Editing a minibinder against a PAAR domain protein

The surface this binder covers is made of loops, where tryptophans and a leucine lie among acidic and small polar side chains. It belongs to a PAAR domain-containing protein from Enterobacterales.

The target sequence is: MARALACLGDKTSYGEIISATATWLEGSKAIARTGDKASCSKCNGYFEILASAQDWAEEGKACAATGDRVRCRCPDHYVYGSATQSTSTGTVL

The starting design, an 87-residue minibinder, meets those loops with its third and fourth helices: MSKKKKVKRFSKRLKKLMKDFSIDSSEEKLNKIVDEEDFLSETVKNMRKNTISAVKVWIKEGKSEDEIKKLFKKHAKQIIRVVEMEA

Backbone model:
Amino acid sequence: MARALACLGDKTSYGEIISATATWLEGSKAIARTGDKASCSKCNGYFEILASAQDWAEEGKACAATGDRVRCRCPDHYVYGSATQSTSTGTVL
Amino acid sequence: MSKKKKVKRFSKRLKKLMKDFSIDSSEEKLNKIVDEEDFLSETVKNMRKNTISAVKVWIKEGKSEDEIKKLFKKHAKQIIRVVEMEA
Repeated sequence: MARALACLGDKTSYGEIISATATWLEGSKAIARTGDKASCSKCNGYFEILASAQDWAEEGKACAATGDRVRCRCPDHYVYGSATQSTSTGTVL
Repeated sequence: MSKKKKVKRFSKRLKKLMKDFSIDSSEEKLNKIVDEEDFLSETVKNMRKNTISAVKVWIKEGKSEDEIKKLFKKHAKQIIRVVEMEA
């Protein structure tokens, strides 16, 4: 199903996206991709986003989308993307 | 025309647009290339819209045409890759 891509500053379960290096933009906000990180208030640090939106991949790095995990110690740390135009569609599982 | 031939035609047209990129005509030309094909997914159509919007933002930010051309090429290459993957 379609999943909103995630931008710099978007909320996560325990923090927010703190870097976004894709050249894809939603409005004026950069979209996060593989290599970008989110904060975790429970783990007190910055952790990689397990980006899954291969349809938006750039230089072999998938973009982050709603439901993607943040790889911290918490088993339930997820990304909530805010993009309205930049969505990953149902060809991505 | 076979889907494989349609994909090759699409890719060739988009590569030409990358080479001949102009801020003044990129939106019209990209829209024409996408709109004239009947097999493109919603993902590809969204990528076209994102690319057009991004060019407008880069113009407002004051990026040079050469910088915008480089960024446009990155987006166009990914559009081609997705079209090829979905074929």

All structures and binding effects described here are computed, and none has been measured in an experiment. In each trial a script edits the parent, meaning the best design so far.

What does Q78F do in helix 4? Predicted affinity is much lower. The glutamine rests against target W24 and A57 and hydrogen bonds to the backbone of D55 and A57. Phenylalanine cannot make those bonds, which may be why the variant has no reliable modelled pose.

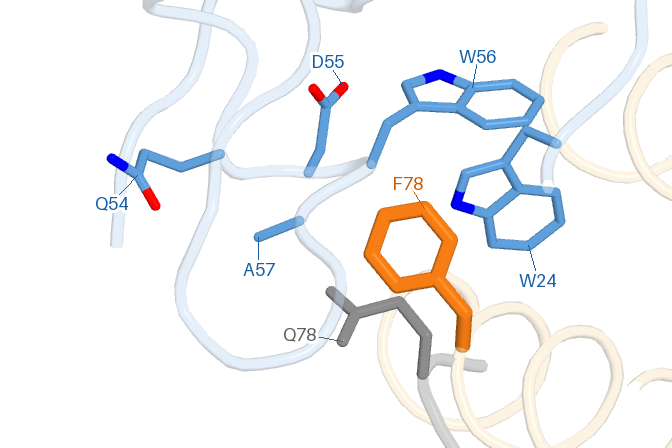
Q78F near target W24, D55 and A57, with the old side chain gray, the new one orange and target residues blue. The close-ups each come from a single predicted structure, whose polar contacts are dashed; the discussion ignores those that don't recur across predictions.

How does V82R, a turn further along, fare? It lowers predicted affinity. Arginine lies against target D55 as valine does, without forming a salt bridge. Some packing is gained elsewhere, but binder T43 and Q78 both lose contacts with D55, a possible source of the cost.

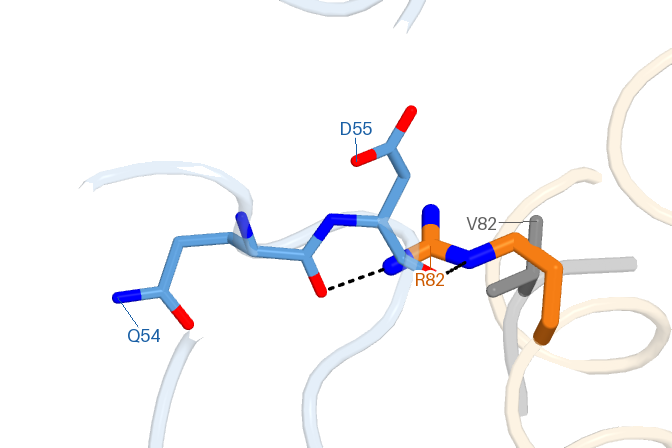
V82R beside target Q54 and D55.

What about A54S+E86H? Predicted affinity is higher, and this becomes the parent. In helix 3, alanine only grazes target L25, whereas serine settles against it. Binder position 86 makes no lasting contact before or after, so serine is the likelier contributor, though this trial cannot separate the edits.

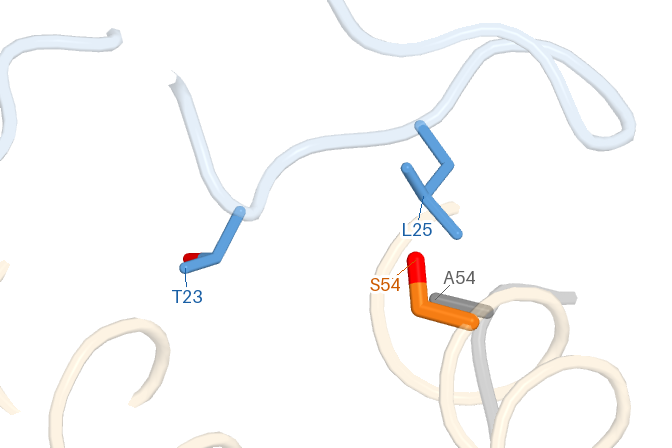
A54S with target T23 and L25.

Does K5D make a difference? Predicted affinity is about the same, and the parent stays. Neither side chain at this helix 1 position keeps in touch with the target, which probably explains why reversing the charge matters so little.

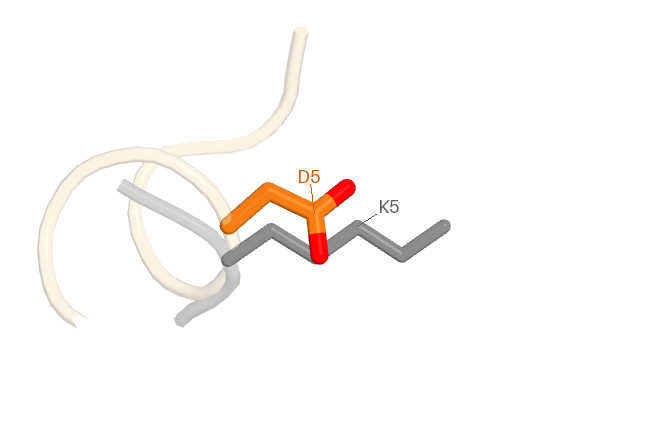
K5D, with no target residue near enough to draw.

What happens with N50Y in helix 3? Predicted affinity is far lower. The asparagine nestles against target W24 and W56 while hydrogen bonding to S86 and the L25 backbone. With tyrosine, no convincing bound arrangement emerges, suggesting that the large ring cannot reproduce this compact polar fit.

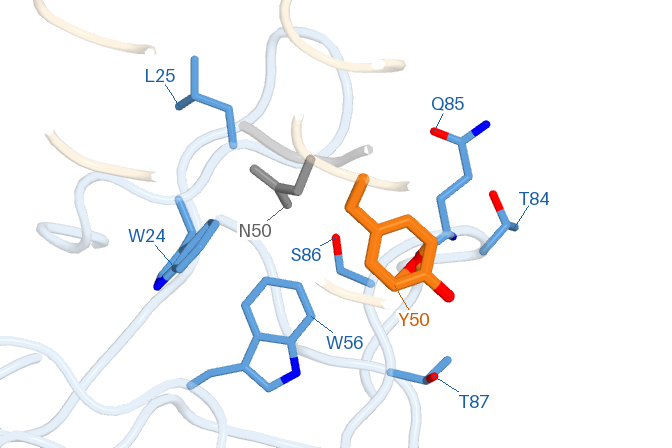
N50Y among target W24, L25, W56 and S86.

And the pair N46Y+N50Y? Again predicted affinity is much lower. Binder N46, a helical turn from N50, only brushes target W56, Q85 and T87 in this parent. The double tyrosine variant cannot be placed reliably, but N50Y does that alone, so we learn little about N46Y.

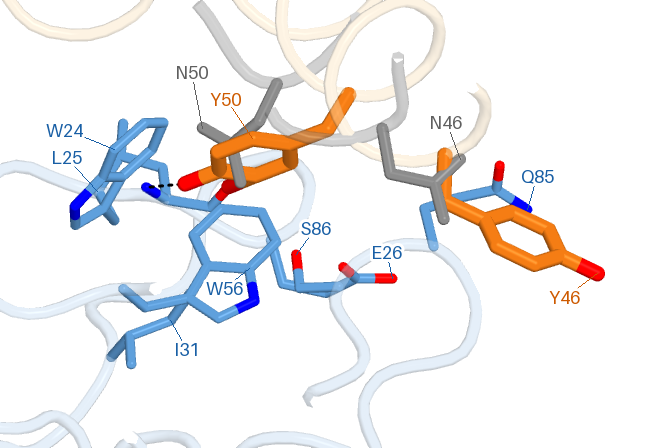
N46Y+N50Y near target W24, W56, Q85 and S86.

Where does S54N lead? To lower predicted affinity. Asparagine keeps the contact with target L25 and adds a hydrogen bond to its backbone, but binder H75 loses its packing against target T23. The larger side chain may gain its bond at the expense of the neighbouring fit.

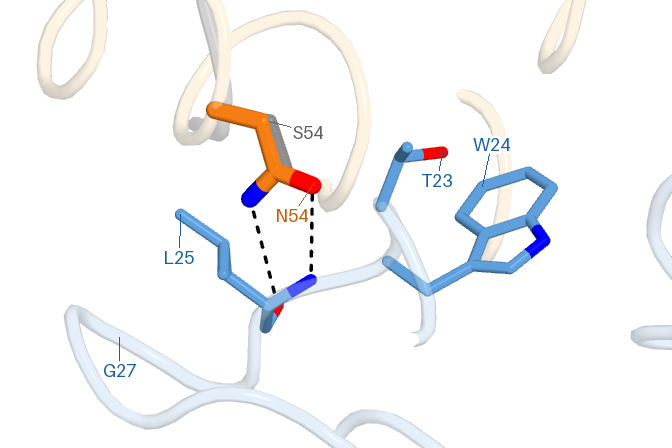
S54N beside target T23, W24 and L25.

How does helix 3 take M47R+V57N? Predicted affinity drops sharply. In the parent, the methionine covers target W24 and W56 and the valine meets target L25, while the variant's placement is uncertain. Both edits put polar groups against hydrophobic side chains, so either could be responsible.

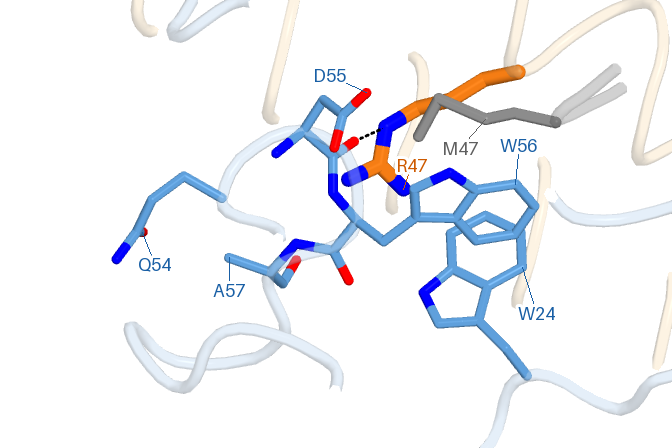
M47R near target W24, D55 and W56.

What comes of N50E+R81W? A much lower predicted affinity. Glutamate touches target W56 and Q85, but loses the asparagine's hydrogen bonds and brings its negative charge close to target E26. In helix 4, tryptophan skims target Q54, where arginine has no stable contact. Repulsion and lost bonds plausibly outweigh a new salt bridge from binder K74 to target E58, although neither edit is tested alone.

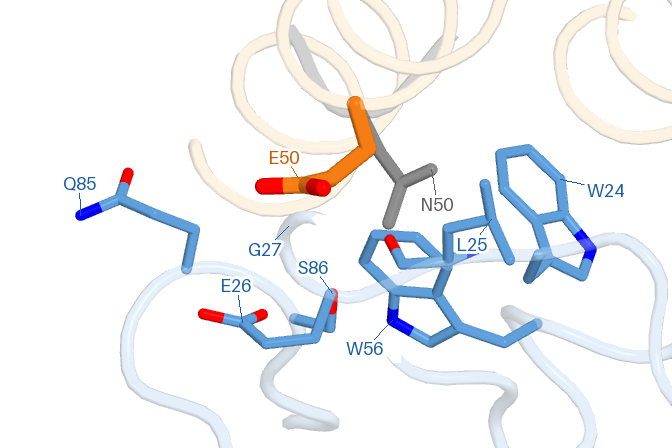
N50E with target E26, W56, Q85 and S86.

What does N46S+N50E give? Predicted affinity is far lower, and the model finds no dependable pose. Serine replaces a residue that only lightly touches the target, while glutamate replaces the one bonded to target L25 and S86. That makes position 50 the stronger suspect, without clearing the serine.

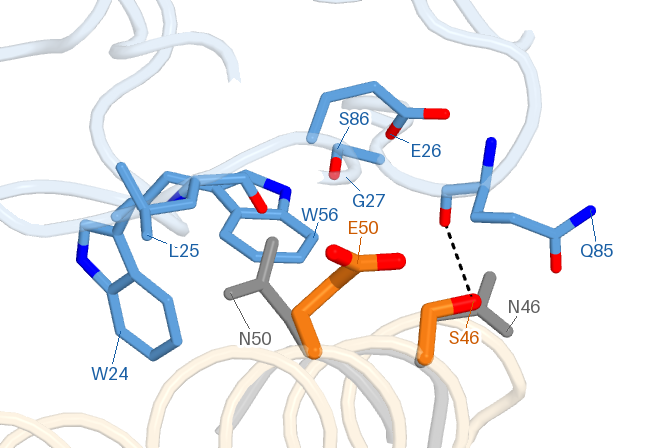
N46S+N50E near target L25, E26, W56 and S86.

How about T43R in helix 3? Predicted affinity falls a long way. Like threonine, arginine lies against target D55 and hydrogen bonds to T89, and it even adds a salt bridge to D55. The contacts do not explain this result.

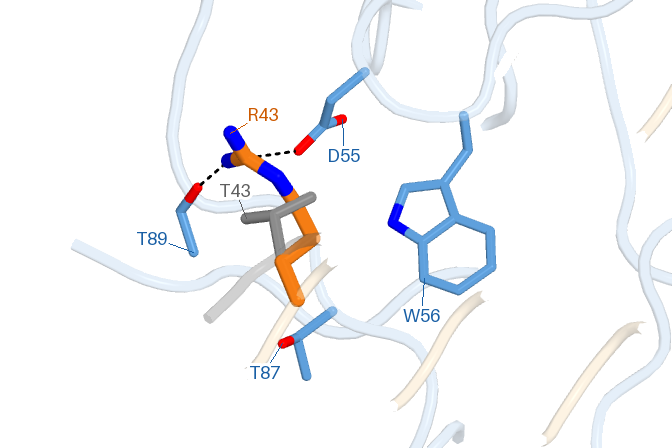
T43R beside target D55 and T89.

What is the effect of M47L+K74Y? Predicted affinity is much lower, with no trustworthy pose. Leucine is hydrophobic, but its branched shape may fit target W24 and W56 less well than flexible methionine. Tyrosine, in helix 4, gives up the charge that lysine pairs with target E59. The two effects cannot be told apart here.

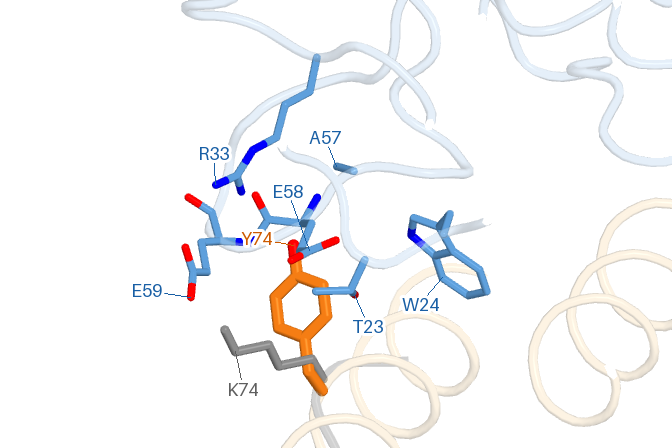
K74Y, overlaid on the parent's pose, near target E58 and E59.

What happens with N46E? Predicted affinity is higher, and the edit joins A54S+E86H in the new parent. Where asparagine makes only glancing contact, glutamate lies along target W56 and hydrogen bonds to both the side chain and backbone of T87. Its extra carbon probably brings the carboxylate, a good hydrogen bond acceptor, within reach of that loop.

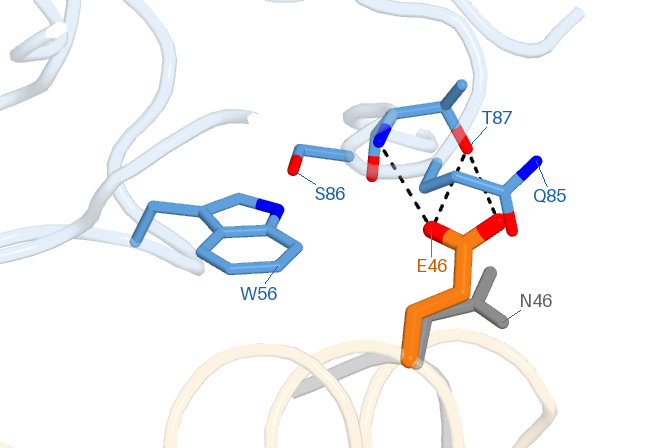
N46E with target W56 and T87.

How does M47Y+V82Y fare? Predicted affinity is far lower. The edits replace the methionine on target W24 and W56 and the valine on target D55, and the binder's position becomes uncertain. Rigid rings may be too bulky at one or both sites.

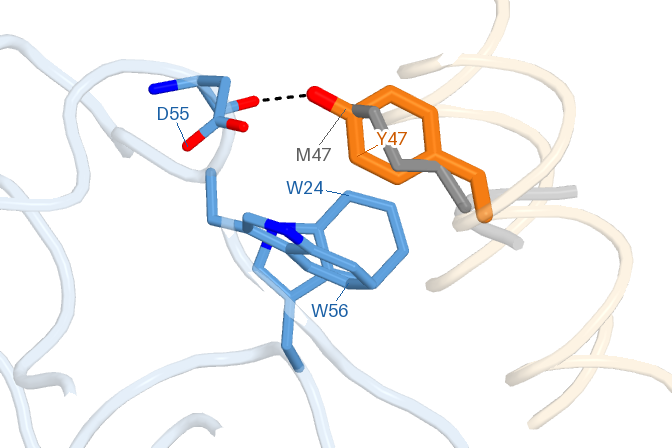
M47Y near target W24, D55 and W56.

Does T43N+K74S change things? Predicted affinity is essentially unchanged, so the parent is kept. Asparagine stays against target D55 and trades threonine's hydrogen bond to T89 for bonds to D55 and the T87 backbone. Serine loses the salt bridge to target E59 but hydrogen bonds to E58. Both sites may accept other polar contacts, or the edits may offset each other.

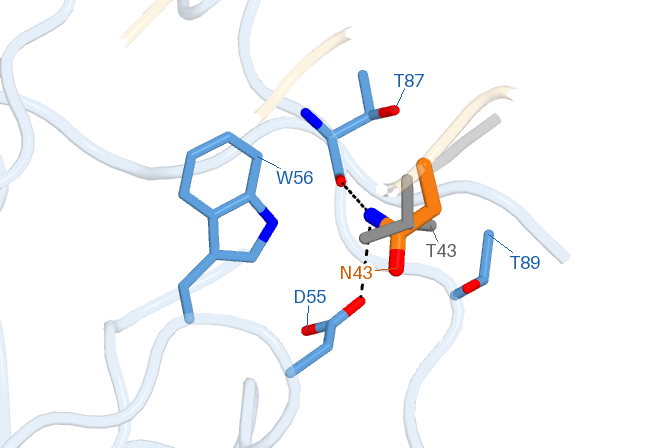
T43N beside target D55, T87 and T89.

What does K74I+Q78N do? It gives a lower predicted affinity. Isoleucine touches target T23 and E58 but cannot pair with E59. The parent's glutamine spans target W24, D55, W56 and A57, bonding to the Q54 and D55 backbone, whereas the shorter asparagine touches W24 and E58 and bonds to the A57 backbone. Lost charge or lost reach could account for the decline.

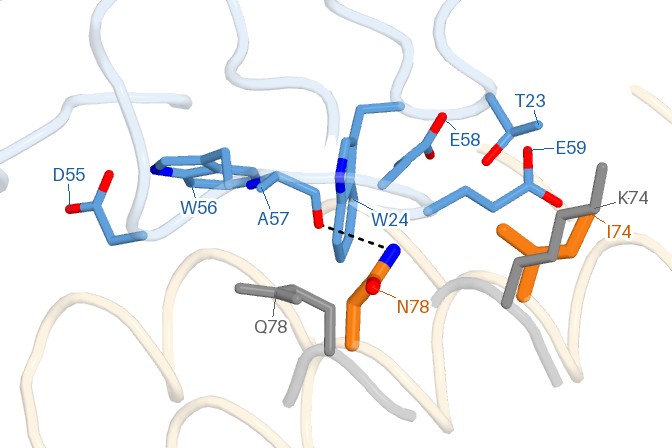
K74I+Q78N among target T23, W24, A57, E58 and E59.

And E46N+Q78N? Predicted affinity is much lower. Back at binder position 46, asparagine touches target W56 but lacks the bonds to T87. At position 78 it bonds to the target's D55 and A57 backbone, but its packing shrinks to W24. The earlier gain from N46E suggests that undoing it causes part of this loss.

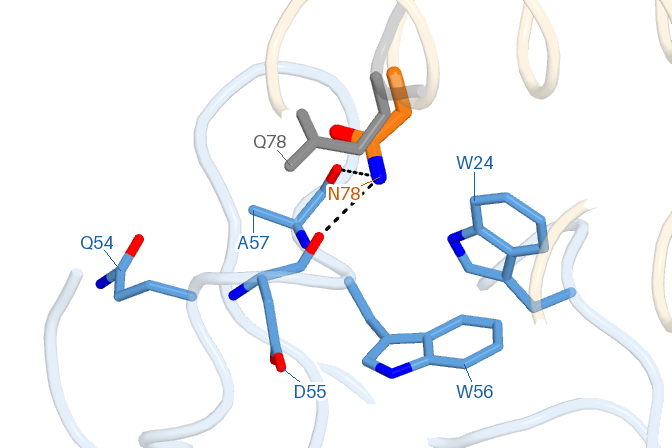
Q78N near target W24, D55, W56 and A57.

What comes of S54A? Predicted affinity is far lower, and without the serine against target L25 there is no well-defined pose. Because binder H86 remains, this isolates position 54 and supports serine's role in the earlier gain. The contacts do not explain the size of the drop, since the starting design docks with alanine here.

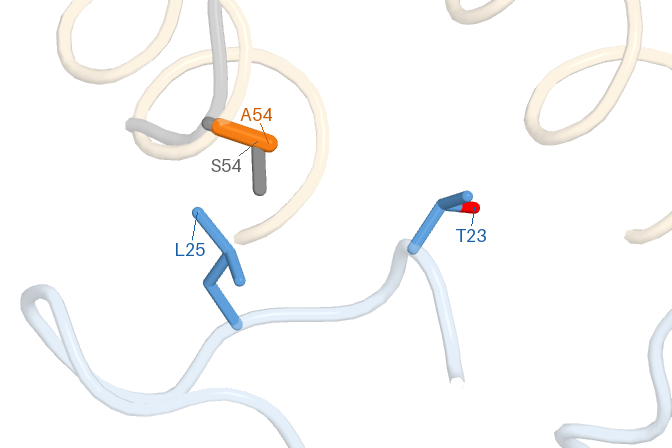
S54A, overlaid on the parent's pose, with target T23 and L25.

Where does T43L+N50L lead? Predicted affinity is much lower. Binder L43 touches target D55 and W56, and binder L50 spreads across target W24, L25, W56, Q85 and S86. However, the hydrogen bonds from both positions vanish, as does the one from binder E46 to the target T87 backbone. Broader packing seems a poor substitute for them.

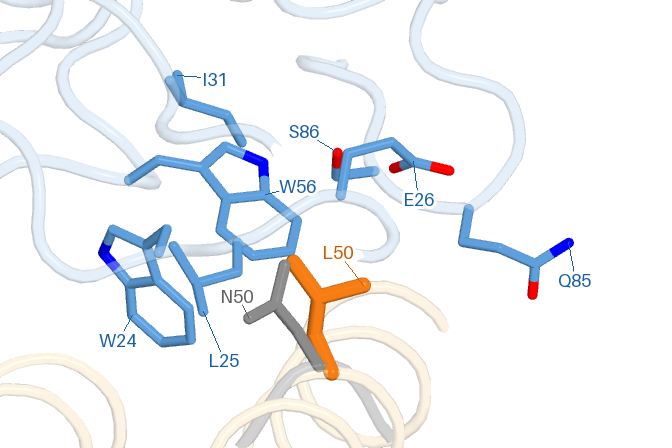
N50L among target W24, L25, W56 and S86.

The best design overall carries N46E+A54S+E86H, with a confidently modelled interface and a much higher predicted affinity than the start: MSKKKKVKRFSKRLKKLMKDFSIDSSEEKLNKIVDEEDFLSETVKEMRKNTISSVKVWIKEGKSEDEIKKLFKKHAKQIIRVVEMHA

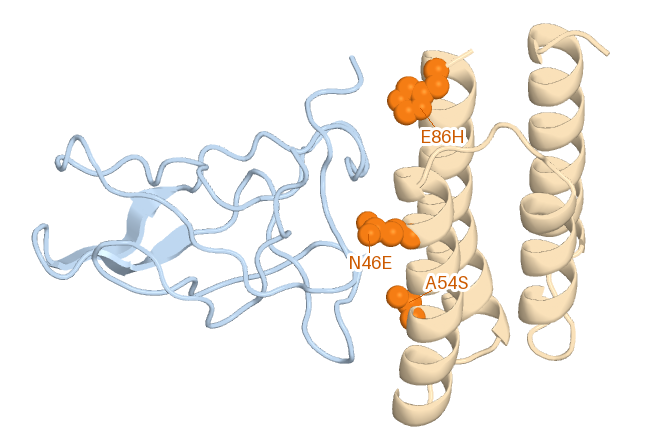
The final complex, with the target pale blue, the binder pale orange and the side chains changed by N46E+A54S+E86H as orange spheres.

The predictions favor a binder that covers target W24, L25 and W56 while hydrogen bonding to the surrounding loops. On binder helix 3, that means glutamate at 46 to reach target T87, asparagine at 50 to bond to target L25 and S86, and a small serine at 54. Methionine at 47 and valine at 57 supply hydrophobic contact, though they are only tested in paired edits. On helix 4, the favored residues are glutamine at 78, which both packs and bonds to the target backbone, and a compact valine at 82. Binder H75, never edited, holds target T23 and W24.

Binder positions 43 and 74 appear to allow small polar alternatives, at least together. The predictions argue against aromatic rings at 47, 50 or 78, arginine at 43 or 82, a negative charge next to target E26, and giving up hydrogen bonds for extra hydrophobic contact.